# Mutations in a minibinder against a Roseibium glutathione S-transferase family protein

The target was a glutathione S-transferase family protein from Roseibium. Its binding site spanned helices and loops that presented aromatic side chains alongside both acidic and basic ones.

Target sequence: MLELYGASYSVFVRAVRIALEEKGTPYTLVPVDVFGTEGLPPGYLDLQPFGKIPALVHDGFTLYETAAILSYIDETFDGRSLHPNGLRERARMVQILSILQNAAYSTLVWDIYVERIAKPREGEIPDEVKIASGLGPARTVCNALEAITDSDGPFILGDQITQADCLAAPIFSLFAETEESKPVLAQTPRLSYWLNHILRHPSVLATNVTPSG

Starting binder, 74 residues: PIEVFNKLKNSDALDEARKNHDKNGAPAALAAFREKAKAFIRENSDLDEEDYKQAVRMAMRAGYEATGDYKGVL

Structure prediction before any mutation:
Amino acid sequence: MLELYGASYSVFVRAVRIALEEKGTPYTLVPVDVFGTEGLPPGYLDLQPFGKIPALVHDGFTLYETAAILSYIDETFDGRSLHPNGLRERARMVQILSILQNAAYSTLVWDIYVERIAKPREGEIPDEVKIASGLGPARTVCNALEAITDSDGPFILGDQITQADCLAAPIFSLFAETEESKPVLAQTPRLSYWLNHILRHPSVLATNVTPSG
Amino acid sequence: PIEVFNKLKNSDALDEARKNHDKNGAPAALAAFREKAKAFIRENSDLDEEDYKQAVRMAMRAGYEATGDYKGVL
């Protein structure tokens, strides 16, 4: 029994779902809507003490933190390996995951996507100061990832999909909806090529979501 | 939903959530904020259930944002 706790709108939950699709591993998505009126399910803080998503339960083994979950899926389930073989390439995979969880998520998603896309869907006015202050850091994140991204692709680290693609795809799919992303991505040709390819990749298509907020 | 959400933003609710988060941590602070937001929205609007749920969602996004605790929520 494999249970993934979360919501389909979450980029971190989608990263785990992409990895499970790549492994062909059956799972149950157990709804946890952190924005909802019902709040966290009873006992959820025993699974995820920070009250966030995702959390994974596999035959009584519980795990939280997206990077840990991706590593567990990759090493535990049969199917496509989601890590490179070389030690330096593995270090690059972990480096990308760290950038994505921290600098990319806070800027590309919250400072820019949420303000420009999600909030206006609900009738809120975007915070133009917040968007403007996020553009410099967003460019730095994209330039840093560009320098690491394989020149030939089609995946971020080369010809095989890894855990880095699993997390990068949800984040960049949201960022790419913004007009602010266009000049940034125009200056990062490796990332742009990667993004066009990854958005059409079967595991990414299979986990497409409708934004909820 | 936007009207009552704007009233909530102009109240002290988000500042209280920030202070509670600083003192007691994110799960407790956001749980308390959720209940305050639900009560505030019911007391300051006559929304049907669908619009009520939408207003609560907007409030919760603002709560996570105000406490700086947004990792793993979107």
């Amino acid at each position: 029994m494999l249970e993934l706790y979360g919501a389909s709108y979450s980029v971190f939950v989608r990263a785990v779902r992409i990895a499970l699709e790549e492994k062909g591993t059956p799972y149950t998505l157990v709804p946890v809507d952190v924005f909802g009126t019902e709040g966290l399910p009873p006992g959820y803080l025993d699974l995820q003490p920070f009250g966030k998503i995702p959390a994974l339960v596999h035959d009584g083994f519980t795990l939280y933190e997206t990077a840990a979950i991706l590593s567990y899926i990759d090493e535990t389930f049969d199917g496509r390996s989601l890590h490179p073989n070389g030690l330096r390439e593995r270090a690059r995979m972990v480096q990308i995951l760290s950038i994505l969880q921290n600098a990319a998520y806070s800027t590309l998603v919250w400072d820019i996507y949420v303000e420009r896309i999600a909030k206006p869907r609900e009738g809120e006015i975007p915070d133009e100061v917040k968007i403007a202050s996020g553009l410099g850091p967003a460019r730095t994140v994209c330039n840093a990832l560009e320098a690491i991204t394989d020149s030939d692709g089609p995946f971020i680290l080369g010809d095989q999909i890894t855990q880095a693609d699993c997390l990068a795809a949800p984040i960049f799919s949201l960022f790419a909806e913004t007009e602010e992303s266009k000049p940034v991505l125009a200056q990062t040709p490796r990332l742009s090529y990667w993004l066009n390819h990854i958005l059409r990749h079967p595991s990414v298509l299979a986990t497409n979501v409708t934004p909820s907020g | 939903p936007i009207e009552v959400f704007n009233k909530l933003k102009n109240s002290d609710a988000l500042d209280e959530a920030r202070k509670n988060h600083d003192k007691n941590g994110a799960p407790a602070a956001l749980a308390a904020f959720r209940e305050k937001a639900k009560a505030f929205i019911r007391e300051n609007s006559d929304l049907d259930e669908e619009d009520y749920k939408q207003a609560v969602r907007m409030a919760m996004r603002a709560g996570y944002e105000a406490t700086g605790d947004y990792k793993g929520v979107l």

All structures and outcomes described here were computed, and none has been verified by measurement.

In the starting model, helices 3 and 4 of the binder met the target loop from Asp33 to Gly39. Helices 1 and 4 approached the target near Glu124, and the binder's C-terminal tail lay along target Lys52, Tyr105 and Trp110. Each mutant was made from the best design so far and compared with it, and only mutations predicted to improve binding were carried forward.

## K71L

The K71L mutant was predicted to be a better binder. In the binder's tail, Lys71 had packed against target Tyr105 and made a backbone hydrogen bond to target Lys52. Leucine kept both interactions and also reached target Phe12 and Gln101, suggesting that a branched hydrocarbon suited this partly aromatic surface. Binder Tyr64 and Asp69 gained hydrogen bonds to target Val34 and Lys52, respectively. This mutant became the best design so far.

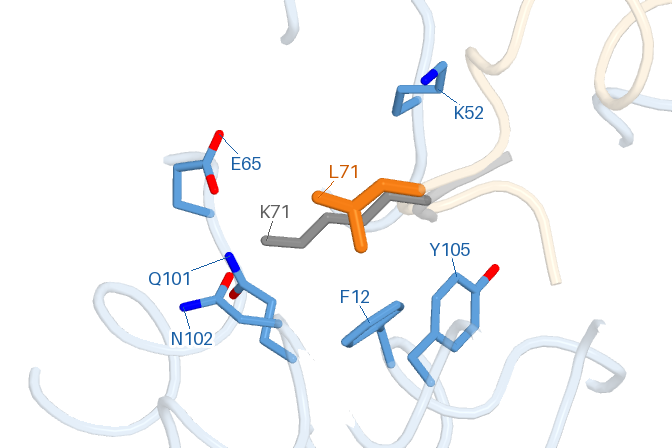
K71L, with the old side chain in gray, the new one in orange and target residues, including Phe12, Gln101 and Tyr105, in blue. Each close-up shows one of several predicted models, with close polar atoms joined by dashes; some don't hold up in repeat predictions, and the text doesn't count them.

## I2V and A17L

With I2V and A17L on the binder, predicted affinity roughly matched that of the best design so far. Ile2, in helix 1, had touched target Gly123 and Glu124, whereas the shorter valine reached only Gly123. Position 17, in helix 2, made no lasting target contact as alanine or leucine.

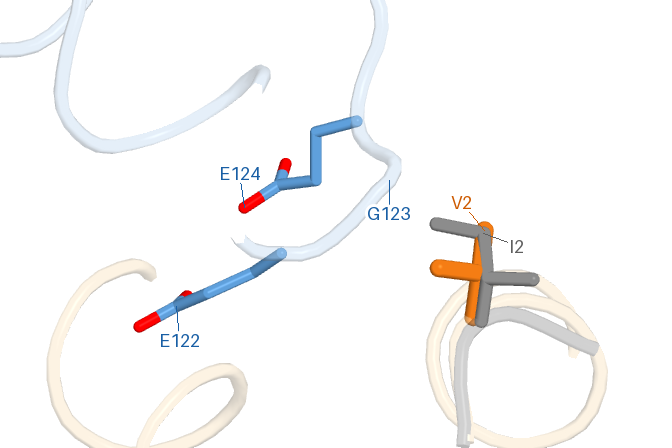
I2V beside target Glu122, Gly123 and Glu124.

## F5M and P27T

For F5M with P27T, the predicted result was much worse binding. Phe5, in helix 1, had rested against target Glu124, but methionine found no stable partner. In helix 3, threonine kept the contact of Pro27 with target Leu45 and lost that with Phe50. Binder Tyr52 also left target Thr37, although binder Lys9 gained a salt bridge to Glu124. Either ring may have supplied important packing, and the paired change did not distinguish them.

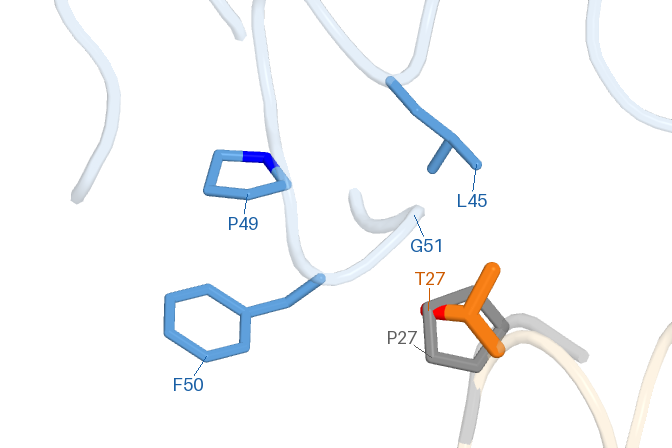
P27T near target Leu45, Pro49 and Phe50.

## I2V and D48S

Combining I2V with D48S was probably a neutral change. Binder Val2 again touched target Gly123 without reaching Glu124. Position 48 lay in a binder loop and had no persistent target contact before or after, so its charge appeared to matter little at the interface.

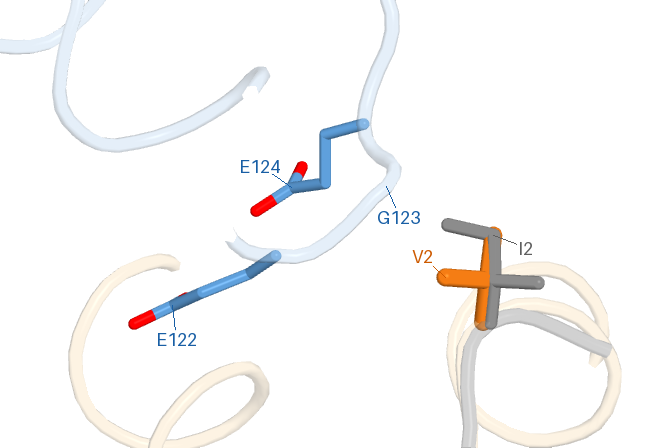
I2V with target residues Glu122 to Glu124.

## Y70T and L71K

The mutant carrying Y70T and L71K had about the same predicted affinity as the best design so far. In the tail, Thr70 preserved the backbone hydrogen bond to target Tyr105 and the packing on Trp110, but gave up tyrosine's packing on Tyr105 and Ser106. The restored Lys71 lost target Phe12, still touched Gln101 and Tyr105, and formed a hydrogen bond to Asn102. That bond may have offset the lost packing. The best design so far retained Tyr70 and Leu71.

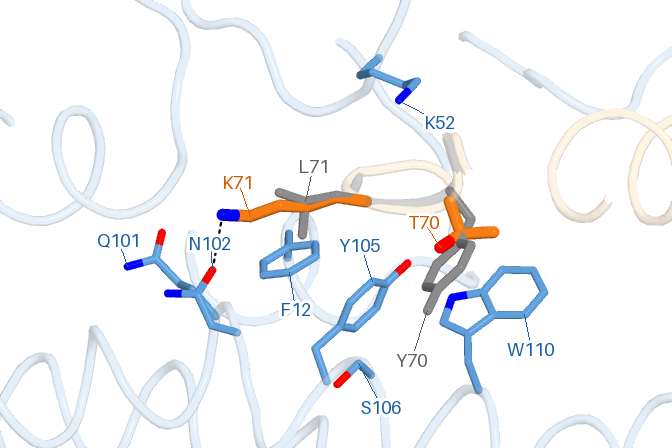
L71K and Y70T among target Phe12, Gln101, Asn102, Tyr105 and Trp110.

## L71F and V73L

L71F together with V73L was expected to weaken binding. Phe71 kept target Gln101 and Tyr105 but, despite its size, lost leucine's contact with Phe12. Leu73 retained valine's contacts with target Val34, Phe35 and Trp110, lost Lys52 and added a backbone hydrogen bond to Tyr105. Binder Tyr52 lost target Thr37. The enlarged tail may have fitted less well, though neither mutation could be singled out.

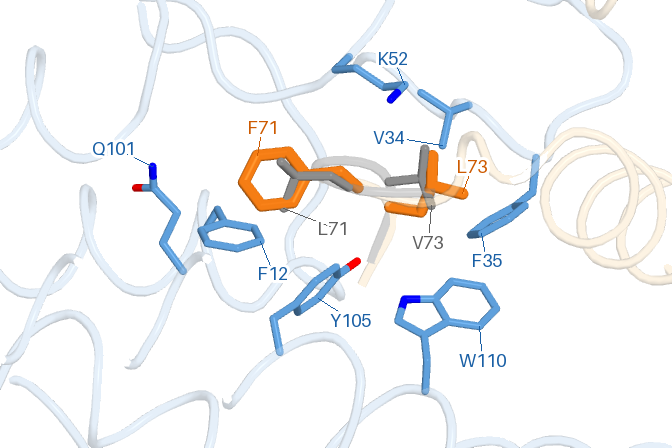
V73L and L71F near target Phe12, Val34, Phe35, Tyr105 and Trp110.

## P27Y and E65L

The P27Y and E65L mutant was modelled as a far worse binder. Tyr27 stayed on target Leu45 but exchanged Phe50 for Leu40. In helix 4, Glu65 had formed salt bridges with target Lys119 and Lys130, despite lying near the like-charged Glu115. Leucine removed that repulsion along with both bridges, keeping only the packing on Trp110. Binder Arg61, Tyr70 and Leu71 also lost contacts with target aromatic rings. The missing bridges were a plausible cause, but so was the replacement of proline.

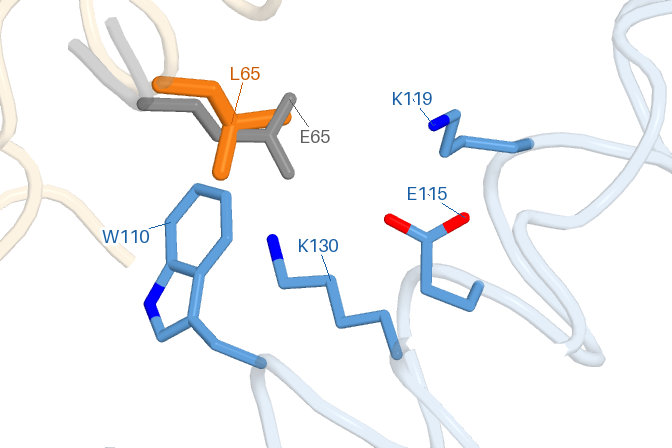
E65L beside target Trp110, Glu115, Lys119 and Lys130.

## R61E

With R61E on the binder, predicted affinity fell sharply. Arg61, in helix 4, had packed against target Phe35, Trp110 and Lys119 while forming salt bridges with Glu122 and Glu124. Glutamate kept only the Phe35 contact and placed a negative charge beside both acids. Binder Lys38 and Tyr52 also lost their packing on target Thr37. This single mutation suggested that the site needed a long, positive side chain able to lie against rings and pair with carboxylates.

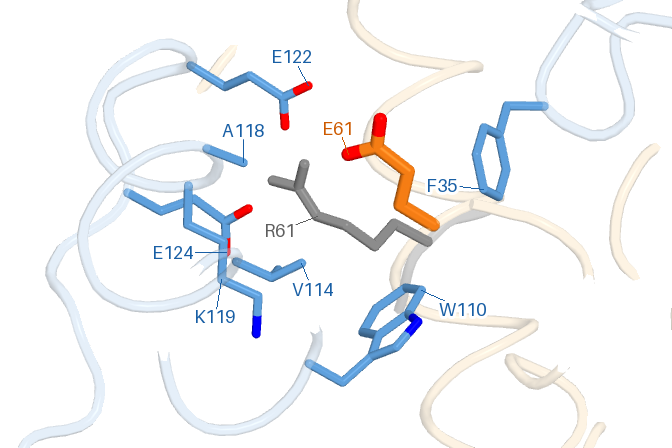
R61E among target Phe35, Trp110, Lys119, Glu122 and Glu124.

## D69W

For D69W, the prediction was worse binding. Asp69, in the tail, had held target Lys52 through a salt bridge and a backbone hydrogen bond. Tryptophan replaced these with packing on target Phe50 and Lys52 and a hydrogen bond to the Phe50 backbone. Binder Lys38, Tyr70 and Val73 lost packing elsewhere. The added aromatic surface apparently did not make up for the lost charge pair and the disturbed tail.

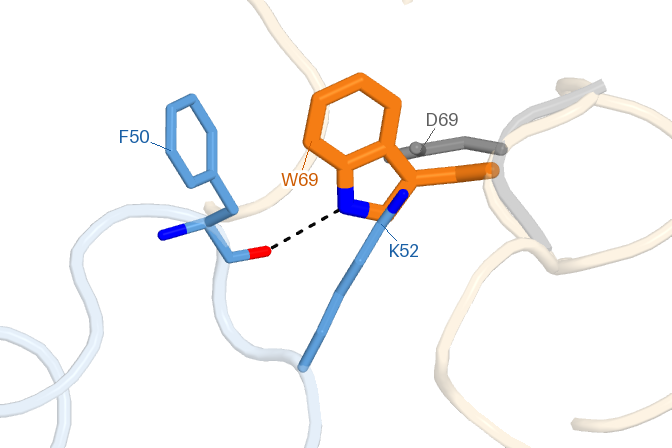
D69W next to target Phe50 and Lys52.

## Y70T

Y70T alone was probably neutral. As before, binder Thr70 kept the backbone hydrogen bond to target Tyr105 and the contact with Trp110, while losing packing on Tyr105 and Ser106. The tyrosine ring therefore seemed dispensable. It remained unclear why restoring Lys71 alongside Thr70 had carried no evident cost, which tempered the case for leucine as a strict requirement.

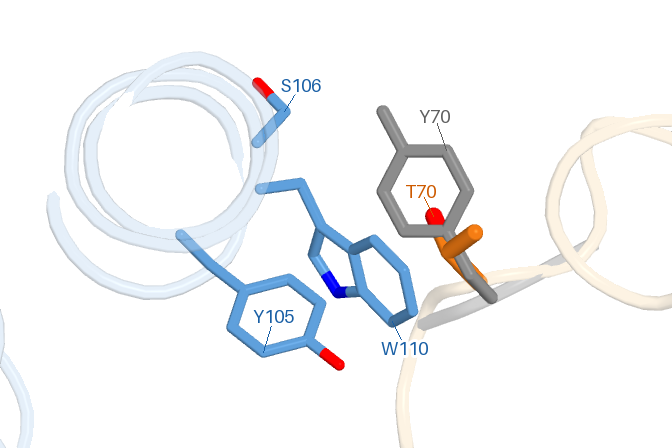
Y70T near target Tyr105, Ser106 and Trp110.

## I2V

With only I2V on the binder, expected affinity was level with the best design so far. Valine once more kept target Gly123 and lost Glu124. Together with the earlier pairs, this indicated that isoleucine's extra reach contributed little.

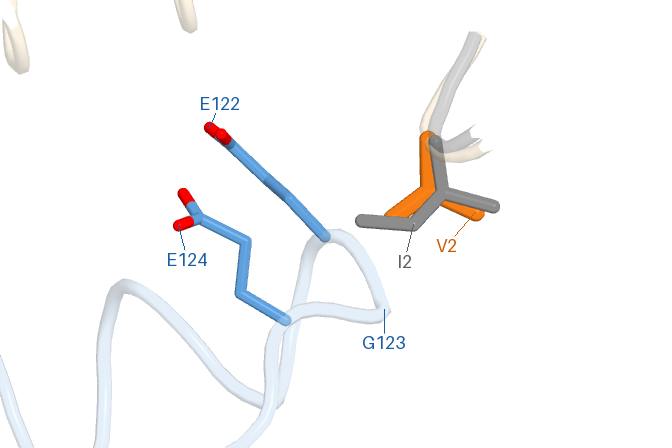
I2V alongside target Glu122, Gly123 and Glu124.

## K38R and Y64E

K38R with Y64E was predicted to make binding much worse. In helix 3, Arg38 preserved lysine's packing and hydrogen bond at target Thr37 and added a salt bridge to target Glu38. In helix 4, Glu64 still touched target Phe35 and gained a salt bridge to Lys52, but lost tyrosine's packing and hydrogen bond at Val34. Binder Leu71 also lost target Phe12 and its bond to Lys52. Exchanging a ring for a charge beside hydrophobic residues was the more plausible cause, although it was not isolated.

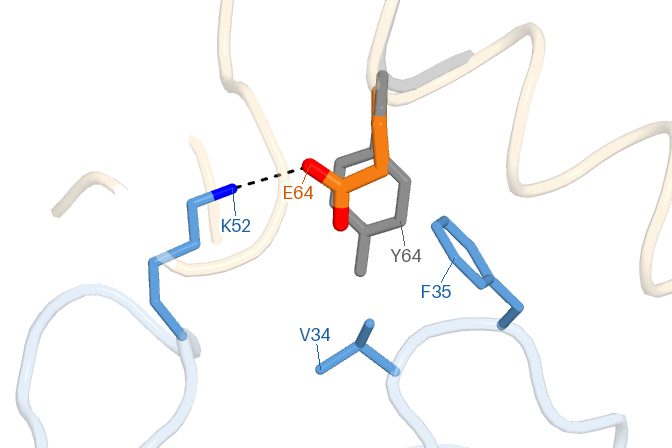
Y64E beside target Val34, Phe35 and Lys52.

## G72P

G72P was computed to produce a far worse binder. Gly72, in the tail, had formed a backbone-to-backbone hydrogen bond with target Ile53. Proline, which lacks an amide hydrogen and restricts the backbone, lost this bond and packed on target Lys52 instead. Binder Val73 and Leu74 gained contacts with target Tyr105, while binder Tyr70 lost its packing there and Tyr64 lost its bond to Val34. The tail appeared to depend on glycine's flexibility or its backbone bond.

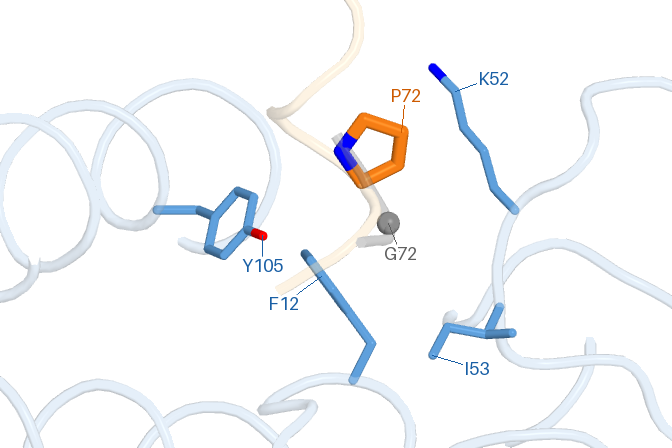
G72P near target Lys52, Ile53 and Tyr105.

## I2A and R57Y

With I2A and R57Y on the binder, modelled affinity dropped far below that of the best design so far. Ala2, like valine, touched only target Gly123. In helix 4, Tyr57 kept arginine's contact with target Phe35 and added Tyr9 and Glu122, but lost the salt bridge to Asp33. Binder Arg61, Tyr64 and Asp69 also lost interactions. Since shortening Ile2 to valine had been tolerated, R57Y was the likelier cause, although alanine was not tested alone.

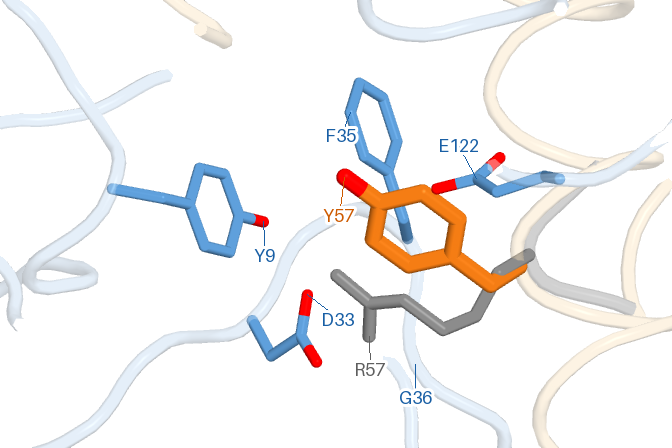
R57Y among target Tyr9, Asp33, Phe35 and Glu122.

## D69E

The predicted result of D69E was weaker binding. Binder Glu69 kept both the salt bridge and the backbone hydrogen bond to target Lys52, so its own contacts did not explain the decline. Elsewhere, binder Tyr52, Arg61 and Tyr64 lost interactions with target Thr37, Phe35 and Val34, respectively. The extra methylene may have shifted the binder. Considered with D69W, this suggested that short length mattered here, and that charge alone was insufficient.

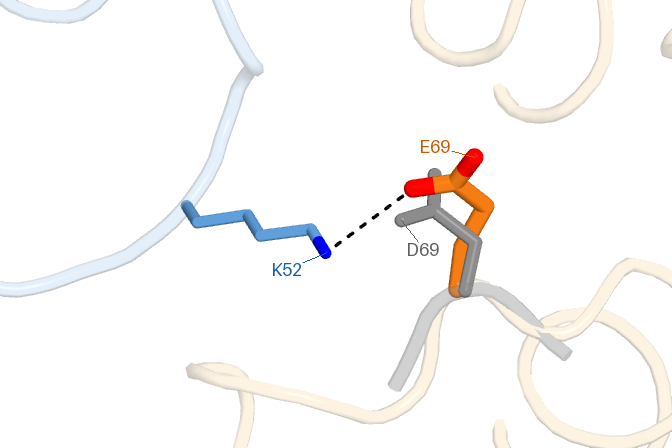
D69E beside target Lys52.

## N10E

N10E was probably a neutral mutation. Neither asparagine nor glutamate at this position in binder helix 1 made a sustained target contact, consistent with the added charge having little effect.

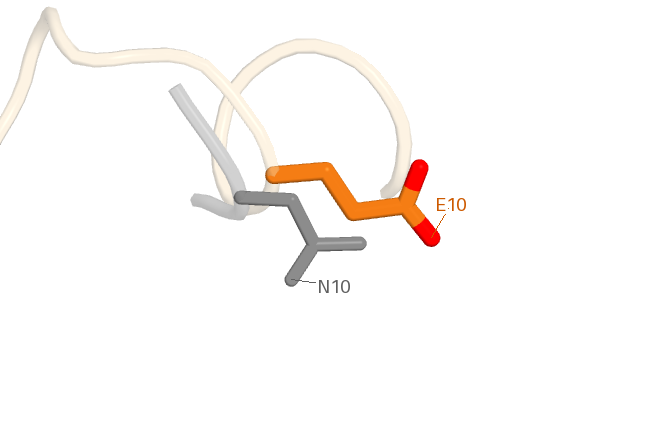
N10E, with no target residue close enough to be drawn.

## A13L and L30F

With A13L and L30F on the binder, predicted affinity rose above that of the best design so far. Position 13, in helix 2, made no regular target contact as either residue. In helix 3, Leu30 had made none, and Phe30 only grazed target Lys52. These contacts did not explain the gain. The larger side chains may have improved packing within the binder, but their contributions were not separated. Both mutations were kept.

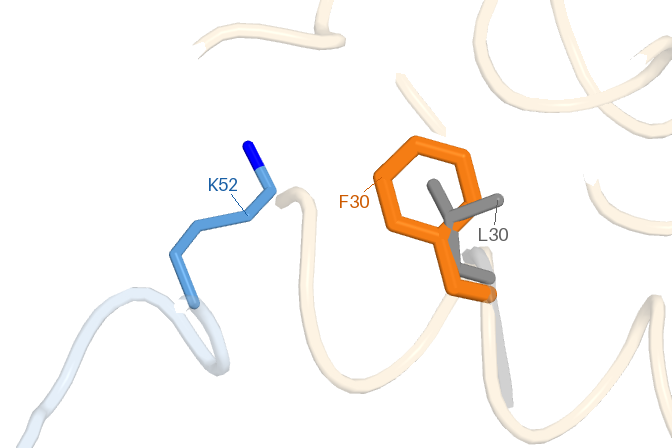
L30F near target Lys52.

## The final design

The best design overall carried A13L, L30F and K71L. It was predicted to bind far better than the starting design, and its interface was modelled with confidence.

Final sequence: PIEVFNKLKNSDLLDEARKNHDKNGAPAAFAAFREKAKAFIRENSDLDEEDYKQAVRMAMRAGYEATGDYLGVL

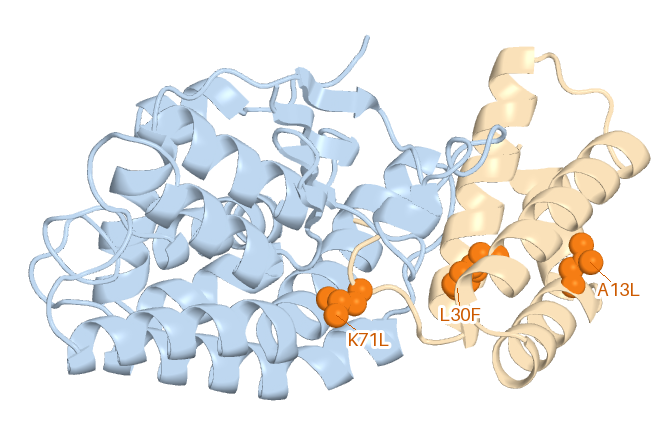
The final complex, with the target in pale blue, the binder in pale orange and the side chains that differ from the start as orange spheres.

## What the predictions favor

The predictions favored a binder anchored by helix 4 and the tail. The clearest evidence from single mutations supported a long, positive Arg61 facing target Glu122 and Glu124, a short, acidic Asp69 at target Lys52, and Gly72 bonded to the backbone of target Ile53. Leucine was favored at binder position 71, against target Phe12 and Tyr105, although lysine was tolerated alongside Thr70.

Paired mutations gave less direct support for Arg57 at target Asp33, Glu65 between target Lys119 and Lys130, and aromatic Tyr64 on target Val34 and Phe35. They also argued for retaining binder Phe5, Pro27 and Val73. Leu13 and Phe30 were favored together, while binder positions 2, 10, 17, 48 and 70 tolerated modest changes.

The changes to avoid were a negative charge at binder position 61, proline at 72 and a longer or bulkier side chain at 69. More broadly, the predictions disfavored trading existing salt bridges for hydrophobic contact, or giving up aromatic packing to gain a new charge pair.